# Reading substitutions in an antibody Fv designed against GroES

The target was the bacterial co-chaperonin GroES: MGLKPLNDRVIVQRKEEEEKTAGGIYIPDSAKEKPQNGVVLAAGPECKTVKDGDIVLFAKYAGSEFSMDGDELIIMREDDILGVFA

The starting Fv, numbered sequentially along each chain, was: VH: EVQLVESGGGLVQPGGSLRLSCAASGFIFKLYTMNWVRQAPGKGLEWVGEILPLYDKFTTHYAESVKGRFTISRDDSKNSLYLQMNSLKTEDTAVYYCARQIPPGLYSPNSKNRDMPWGQGTTVTVSS VL: DIVMTQTPLSLSVTPGQPASISCKSSQSLLDSLGRTLLNWVLQKPGQSPQRLIYEVSNRASGVPDRFSGSGSGTDFTLKISRVEAEDVGVYYCMQTLEGLTFGQGTKLEIK

The two are predicted to dock like this:
């Protein structure tokens, strides 16, 4: 990866939201304003908990969006991450 | 521009070994599933195996016909995919392609990355 | 393992006439996101394969609108509304749910 996050910054790729539940019911727009999931592509050297490859939960408006090689990415602080999935 | 270039093909005797490479560029390599697909002369396409992206911890899966003999690996620092082929058989004679696959759940609004690019292939001949 | 069965294995078509290729999967190709992961791939003579259709009916970038895909459940169809000389090659259906699995291929020729 050609960009390395500094300090406690984290680069995240957002995972695609499901448009329907397992039963095929369409997910309402209000559910789309909930926190989002993503995969950590790179964690800065001062990150204490978050590591590359972690699946994380973060607020929809956290961080700054940018594009690299046609993929849309988000750079945020480790503190912007709400949780790490087991 | 996305590019995939296979190399390392050649002539080898049955029982021998060969290592193929696929050099990738133009995309964030660790986000994507990579596949090896082969085509024997005059035959159809046959999946060889896959290596999953970082999210899936680079897990590999293989076609039954090559399981135990072939090993797929990747080096994301070099944007390179590898196929180590051991205990080669005449049935392994084929053109070998690498192909990029968008994994399930990857958020990609850019249609450029929804494409499934293939390399131009490298020829492996297993013959006495 | 998912088996893909393709018919016919060979087609000879007069230019300007339609063509139709069928594909059956041994099981559902529906993923957890509600998408059916059935693709059509063309290999023109002397070239690498190229994807024409993904998710049953979506044309890949640059693919002419004379190509259309349809299907439901485990039965899928590729149609070419008017065959042109550049359409010559071998057509494969391909699933992408669990690895990649291909049908046997359908060789399209111009007569």
């Amino acid at each position: 990866m050609g960009l390395k996050p500094l300090n406690d910054r984290v680069i995240v790729q957002r995972k695609e939201e499901e448009e329907k539940t397992a039963g095929g019911i369409y997910i309402p727009d209000s559910a789309k304003e909930k926190p989002q999931n993503g995969v950590v592509l790179a964690a800065g050297p001062e990150c204490k908990t978050v590591k590359d490859g972690d699946i994380v939960l973060f607020a929809k408006y956290a961080g700054s969006e940018f594009s690299m090689d046609g993929d849309e990415l988000i750079i945020m602080r480790e503190d912007d991450i709400l949780g790490v999935f087991a | 521009e996305v590019q995939l270039v296979e190399s390392g093909g050649g002539l080898v005797q049955p029982g021998g070994s060969l290592r193929l490479s696929c050099a990738a560029s133009g995309f964030i390599f660790k986000l994507y599933t990579m596949n090896w697909v082969r085509q024997a002369p005059g035959k159809g396409l046959e999946w060889v195996g896959e290596i999953l992206p970082l999210y899936d911890k680079f897990t590999t899966h293989y076609a039954e016909s090559v399981k135990g003999r072939f090993t797929i690996s990747r080096d994301d620092s070099k944007n390179s995919l590898y196929l180590q082929m051991n205990s080669l058989k005449t049935e392994d004679t084929a053109v070998y392609y690498c192909a990029r696959q968008i994994p399930p759940g990857l958020y990609s609004p850019n249609s450029k990355n929804r494409d499934m690019p293939w390399g131009q292939g490298t020829t492996v001949t297993v013959s006495s | 393992d998912i088996v893909m069965t393709q018919t016919p294995l060979s087609l000879s078509v007069t230019p300007g006439q339609p063509a139709s290729i069928s594909c059956k999967s041994s099981q559902s190709l529906l993923d957890s996101l509600g998408r059916t992961l059935l693709n059509w791939v063309l290999q023109k003579p002397g070239q690498s394969p190229q994807r024409l259709i993904y998710e049953v009916s979506n044309r890949a970038s640059g693919v002419p609108d004379r190509f259309s895909g349809s299907g439901s459940g485990t039965d899928f169809t590729l149609k070419i509304s008017r065959v042109e000389a550049e359409d010559v090659g071998v057509y494969y259906c391909m699933q992408t749910l669990e690895g990649l699995t291909f049908g046997q291929g359908t060789k399209l020729e111009i007569k």

All structures and binding effects were predicted from computer-generated interfaces, not measured.

## Step 1: VH Gly26→His

Predicted binding by the VH Gly26→His variant resembled that of the reference, the best design so far and at this point the starting Fv. This CDR-H1 glycine only grazed target Asp69, and histidine did no more despite its added ring. Glycine stayed.

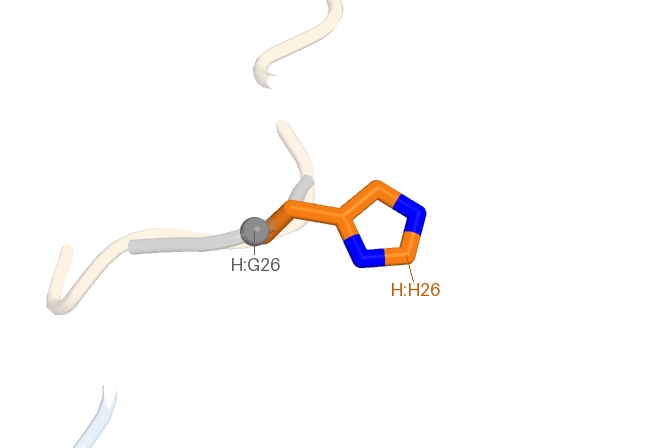
VH Gly26→His, with the old residue in gray and the new in orange; target residues, blue in close-ups, are too distant to appear here. In every panel, a dashed line is a polar contact in that particular model; the text goes by what most predictions agree on, which may be fewer bonds.

## Step 2: VH Ile28→Pro

VH Ile28→Pro was predicted to be highly detrimental to binding relative to the reference. In CDR-H1, isoleucine had rested against the hydrophobic side chains of target Met68 and Leu73. The proline variant could not be placed reliably on the target and was dropped. Proline may have both covered this patch poorly and distorted the loop.

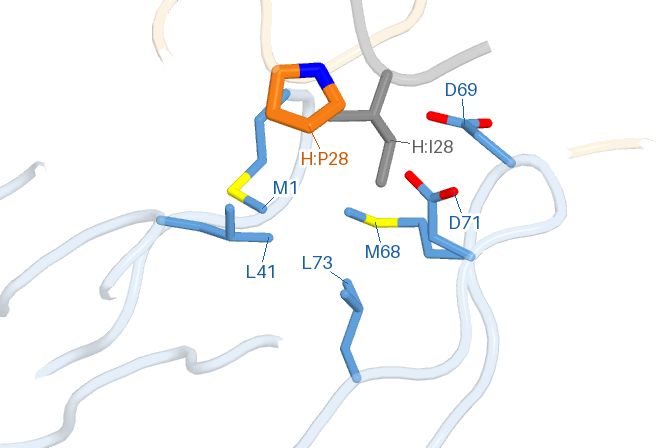
VH Ile28→Pro near target Met68, Asp71 and Leu73.

## Step 3: VH Lys30→Phe

With VH Lys30→Phe included, the binder was expected to fall far short of the reference. The CDR-H1 lysine had lain against target Leu41 and hydrogen-bonded to its backbone. Phenylalanine's side chain cannot donate that bond, a plausible cause, although the variant gave no dependable bound structure to inspect. Lysine was retained.

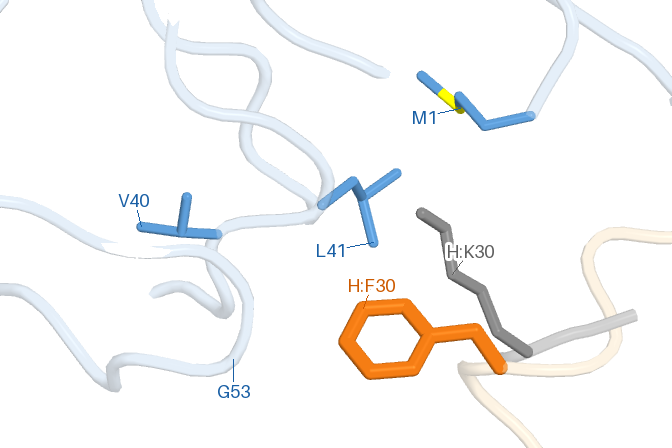
VH Lys30→Phe with target Met1, Val40, Leu41 and Gly53.

## Step 4: VH Tyr55→Gln

Modelled binding by the VH Tyr55→Gln variant was similar to that of the reference. The CDR-H2 tyrosine had hydrogen-bonded to target Lys15 and leaned on Lys15, Val39 and Ile55, whereas glutamine touched Val39 and Gly53. Nearby, VH Lys30 gained a salt bridge to target Asp52, which may have offset the losses. The ring appeared dispensable, but the reference was unchanged.

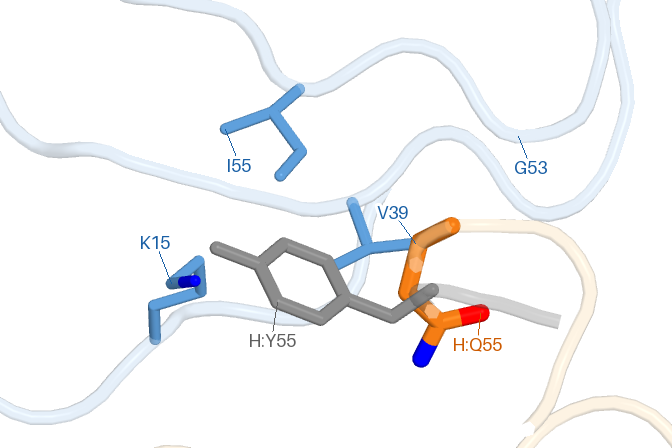
VH Tyr55→Gln among target Lys15, Val39, Gly53 and Ile55.

## Step 5: VH Ile28→Phe

Relative to the reference, VH Ile28→Phe was predicted to harm binding severely. Where isoleucine had fitted against target Met68 and Leu73, phenylalanine yielded no trustworthy arrangement, and it was discarded. Since both proline and a large aromatic ring fared badly, the site probably depended on isoleucine's shape as well as its hydrophobicity.

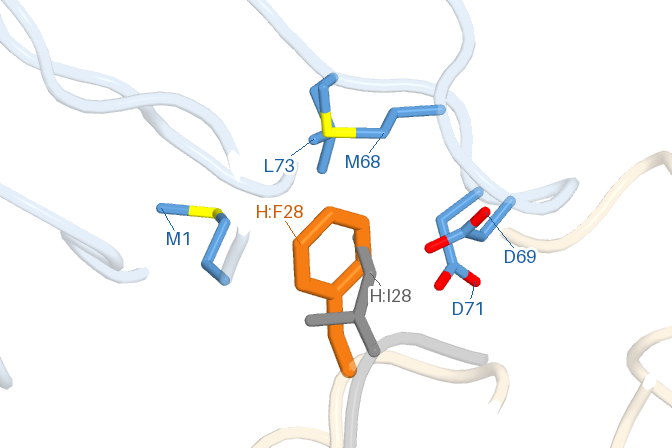
VH Ile28→Phe beside target Met68, Asp69, Asp71 and Leu73.

## Step 6: VL Asp31→Asn

Carrying VL Asp31→Asn, the binder was expected to track the reference closely. Neither residue at this CDR-L1 position made lasting contact with the target, which may explain why removing the charge mattered little. Hydrogen bonds from VH Tyr55 to target Lys15 and from VH Tyr107 to target Gln13 disappeared without evident net cost. Aspartate remained.

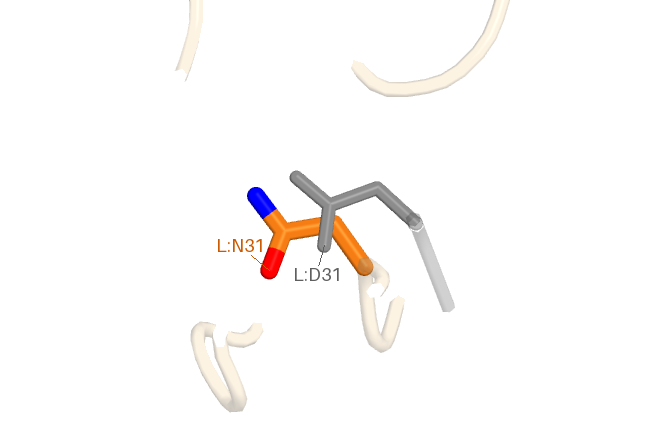
VL Asp31→Asn, with no target residue near enough to show.

## Step 7: VL Leu33→Phe

Predicted binding by the VL Leu33→Phe variant surpassed that of the reference. The CDR-L1 leucine had touched only target Glu18, whereas phenylalanine extended along Glu16, Glu17 and Glu18. Its neighbour VL Ser32 gained contact with target Glu18 and a backbone-to-backbone hydrogen bond with Glu19. Elsewhere, VH Tyr55 lost its hydrogen bond to target Lys15, and VH Asn110 its packing against target Gly70.

Even an acidic loop offers methylene groups and flat peptide bonds, and the broad ring probably covered these better. This variant became the reference.

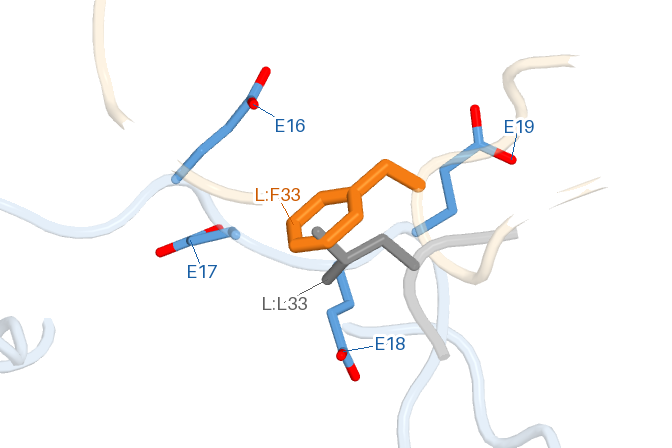
VL Leu33→Phe alongside target Glu16 through Glu19.

## Step 8: VH Gly105→Glu

VH Gly105→Glu was computed to be neutral for binding relative to the new reference. This CDR-H3 position made a backbone-to-backbone hydrogen bond with target Glu16 both before and after, as such a bond needs no particular side chain. Glutamate added contact with target Lys15 but brought no clear benefit, and was not adopted.

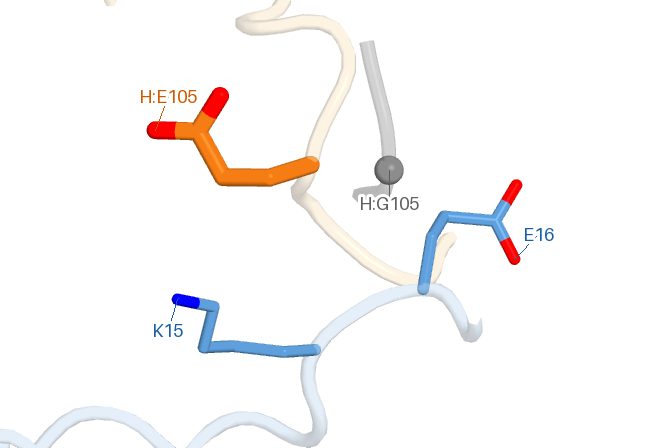
VH Gly105→Glu with target Lys15 and Glu16.

## Step 9: VH Tyr55→Met

With VH Tyr55→Met in place, the binder was predicted to outbind the reference. Tyrosine had contacted target Lys15, Val39 and Ile55, while methionine kept only Val39, so the contacts alone did not explain the gain. A flexible, nonpolar side chain may have suited this strand surface better than bulky tyrosine or polar glutamine, though glutamine had been tried on an earlier reference. Methionine was carried forward with VL Phe33.

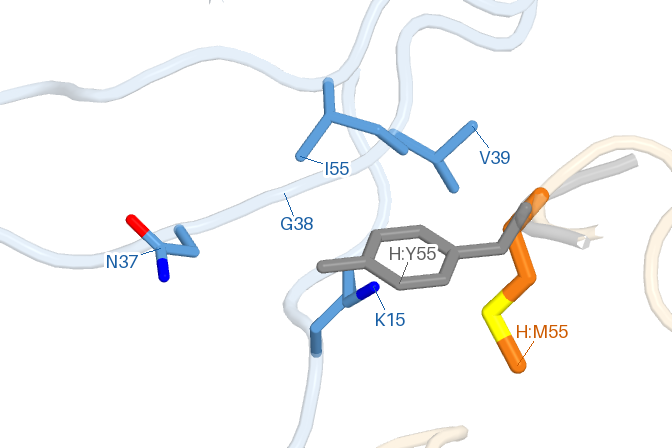
VH Tyr55→Met near target Lys15, Val39 and Ile55.

## Step 10: VH Tyr32→Phe

Computed binding by the VH Tyr32→Phe variant trailed far behind that of the reference. The CDR-H1 tyrosine had pressed against target Asp71 and hydrogen-bonded to it; phenylalanine held no stable contact. VH Ile28 also lost touch with target Leu73, and VH Asn113 lost its bond to the target Gly70 backbone. Only a hydroxyl had been removed, suggesting that its bond helped seat the surrounding loops. Tyrosine was kept.

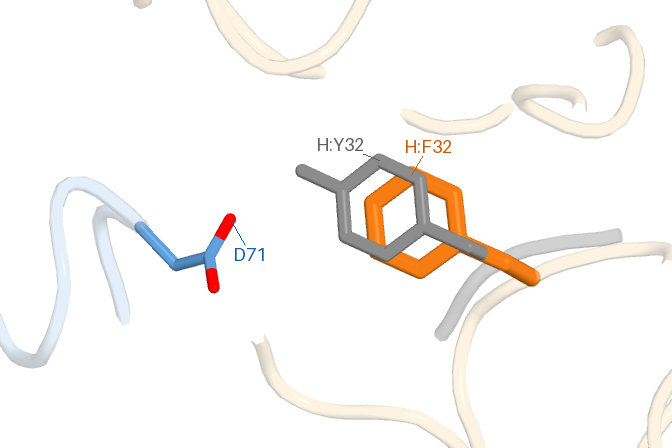
VH Tyr32→Phe and target Asp71.

## Step 11: VL Gly34→Tyr

VL Gly34→Tyr was predicted to be detrimental compared with the reference. The CDR-L1 glycine had only brushed target Glu19, and tyrosine settled against it. Meanwhile, VH Leu54 traded target Val39 and Leu41 for Asp52. These contacts gave no clear explanation; the loop may have needed glycine's backbone freedom. The substitution was set aside.

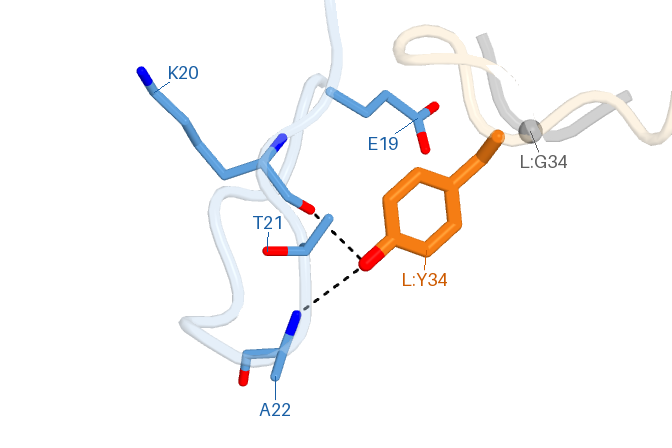
VL Gly34→Tyr beside target Glu19, Lys20, Thr21 and Ala22.

## Step 12: VH Lys30→Met

As long as it carried VH Lys30→Met, the binder was expected to underperform the reference by a wide margin. Lysine had touched target Met1 and Leu41 and hydrogen-bonded to the Leu41 backbone. Methionine preserved only the packing against Leu41, and VH Tyr32 and VH Leu54 also lost contacts. Together with the phenylalanine result, this pointed to lysine's charged amino group as the important feature. Lysine again stayed.

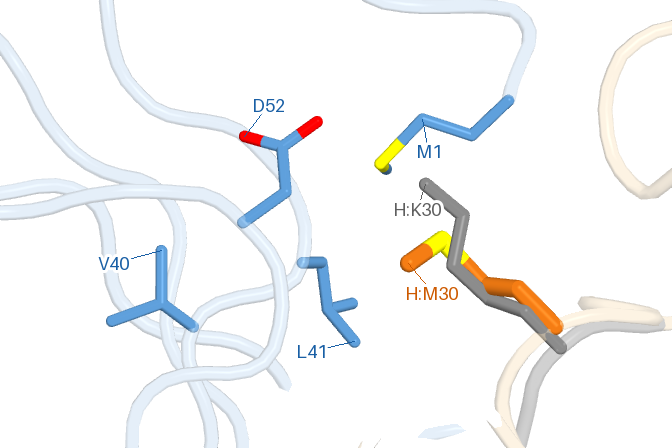
VH Lys30→Met with target Met1, Val40, Leu41 and Asp52.

## Step 13: VH Asn110→Gly

Predicted binding by the VH Asn110→Gly variant roughly matched that of the reference. The CDR-H3 asparagine had hydrogen-bonded to the backbone of target Gly70, and glycine made no persistent contact. Perhaps water could replace this bond at little cost. The reference stood.

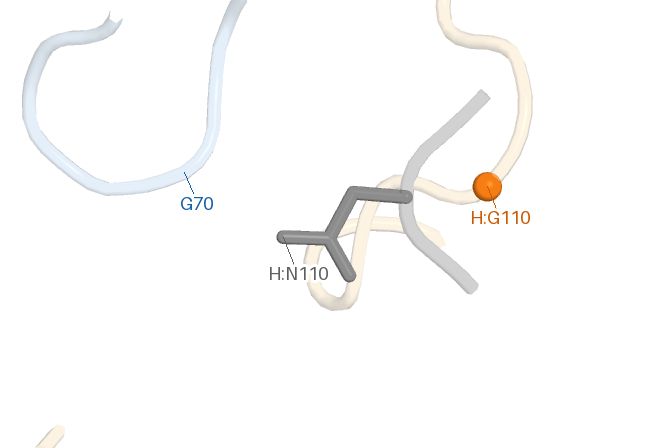
VH Asn110→Gly near target Gly70.

## Step 14: VH Ile102→Arg

VH Ile102→Arg was predicted to benefit binding relative to the reference. The CDR-H3 isoleucine had made no consistent contact, whereas the longer, positively charged arginine formed a salt bridge with target Asp71. VH Lys30 also gained a salt bridge to target Asp52, and VH Leu54 moved from target Val39 and Leu41 to Asp52. Similar side effects had appeared in steps 4 and 11 without benefit, so the arginine's own bridge was the likelier cause. This variant became the reference.

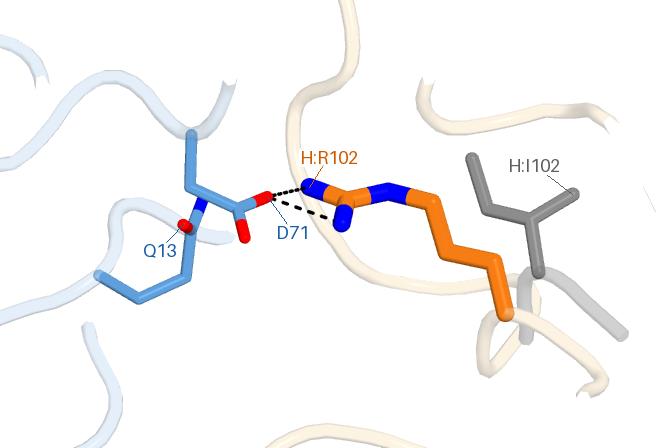
VH Ile102→Arg with target Gln13 and Asp71.

## Step 15: VH Tyr32→Arg

With VH Tyr32→Arg included, the binder was expected to underperform the reference. Arginine replaced tyrosine's hydrogen bond to target Asp71 with a salt bridge, but VH Arg102 lost its own bridge to that residue. The arginines probably competed for the same carboxylate and repelled each other, whereas neutral tyrosine could share it. Tyrosine was retained.

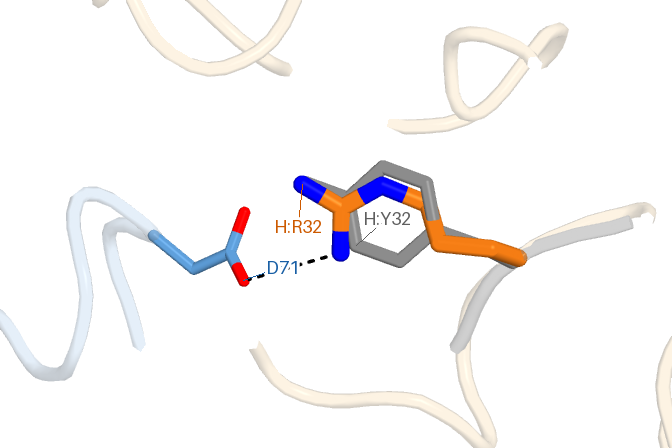
VH Tyr32→Arg beside target Asp71.

## Step 16: VL Phe33→Tyr

Modelled binding by the VL Phe33→Tyr variant resembled that of the reference. Both rings lay along target Glu16, Glu17 and Glu18, suggesting that the aromatic surface gave the advantage over leucine and the hydroxyl added little. Phenylalanine remained.

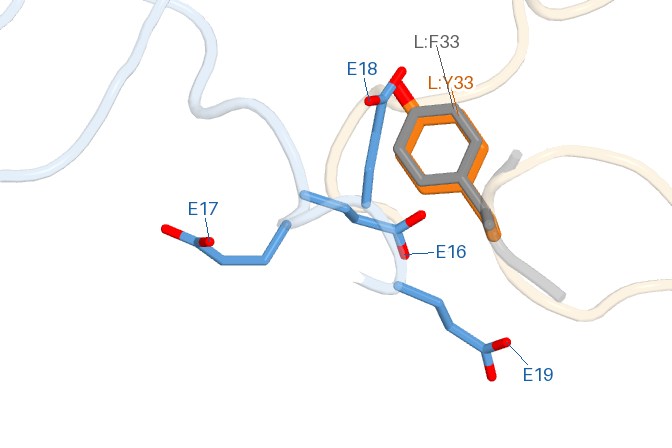
VL Phe33→Tyr alongside target Glu16 through Glu19.

## The resulting design

The best design, reached in step 14, combined VL Leu33→Phe, VH Tyr55→Met and VH Ile102→Arg. It was predicted to bind far better than the starting Fv, and its interface was modelled with confidence.

Its sequence was: VH: EVQLVESGGGLVQPGGSLRLSCAASGFIFKLYTMNWVRQAPGKGLEWVGEILPLMDKFTTHYAESVKGRFTISRDDSKNSLYLQMNSLKTEDTAVYYCARQRPPGLYSPNSKNRDMPWGQGTTVTVSS VL: DIVMTQTPLSLSVTPGQPASISCKSSQSLLDSFGRTLLNWVLQKPGQSPQRLIYEVSNRASGVPDRFSGSGSGTDFTLKISRVEAEDVGVYYCMQTLEGLTFGQGTKLEIK

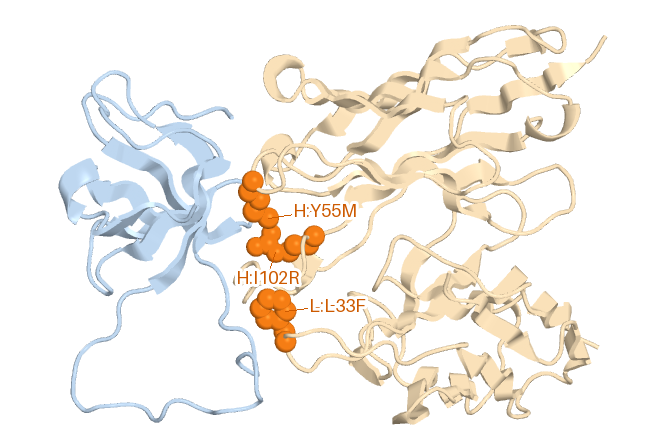
The whole final complex, with GroES in pale blue, the Fv in pale orange and the side chains that differ from the start as orange spheres.

## What GroES wanted from a binder

The predictions favored polar partners around target Asp71: a tyrosine hydroxyl at VH 32 and an arginine at VH 102. They also favored lysine at VH 30, reaching the target Leu41 backbone and Asp52. For packing, they preferred isoleucine at VH 28 against target Met68, methionine at VH 55 against target Val39 and Ile55, and an aromatic ring at VL 33 along target Glu16 to Glu18.

Backbone hydrogen bonds from VH Gly105 and VH Tyr107 to target Glu16 and Arg14, respectively, were present in both starting and final models, as were the VL Arg35 salt bridge to target Glu16 and the VH Asn113 bond to target Asp71. Their contributions were not isolated.

The predictions disfavored proline or phenylalanine at VH 28, nonpolar replacements at VH 30, phenylalanine or a competing arginine at VH 32, and tyrosine in place of VL Gly34. The substitutions tried at VH 26, VH 105, VH 110 and VL 31 made little predicted difference.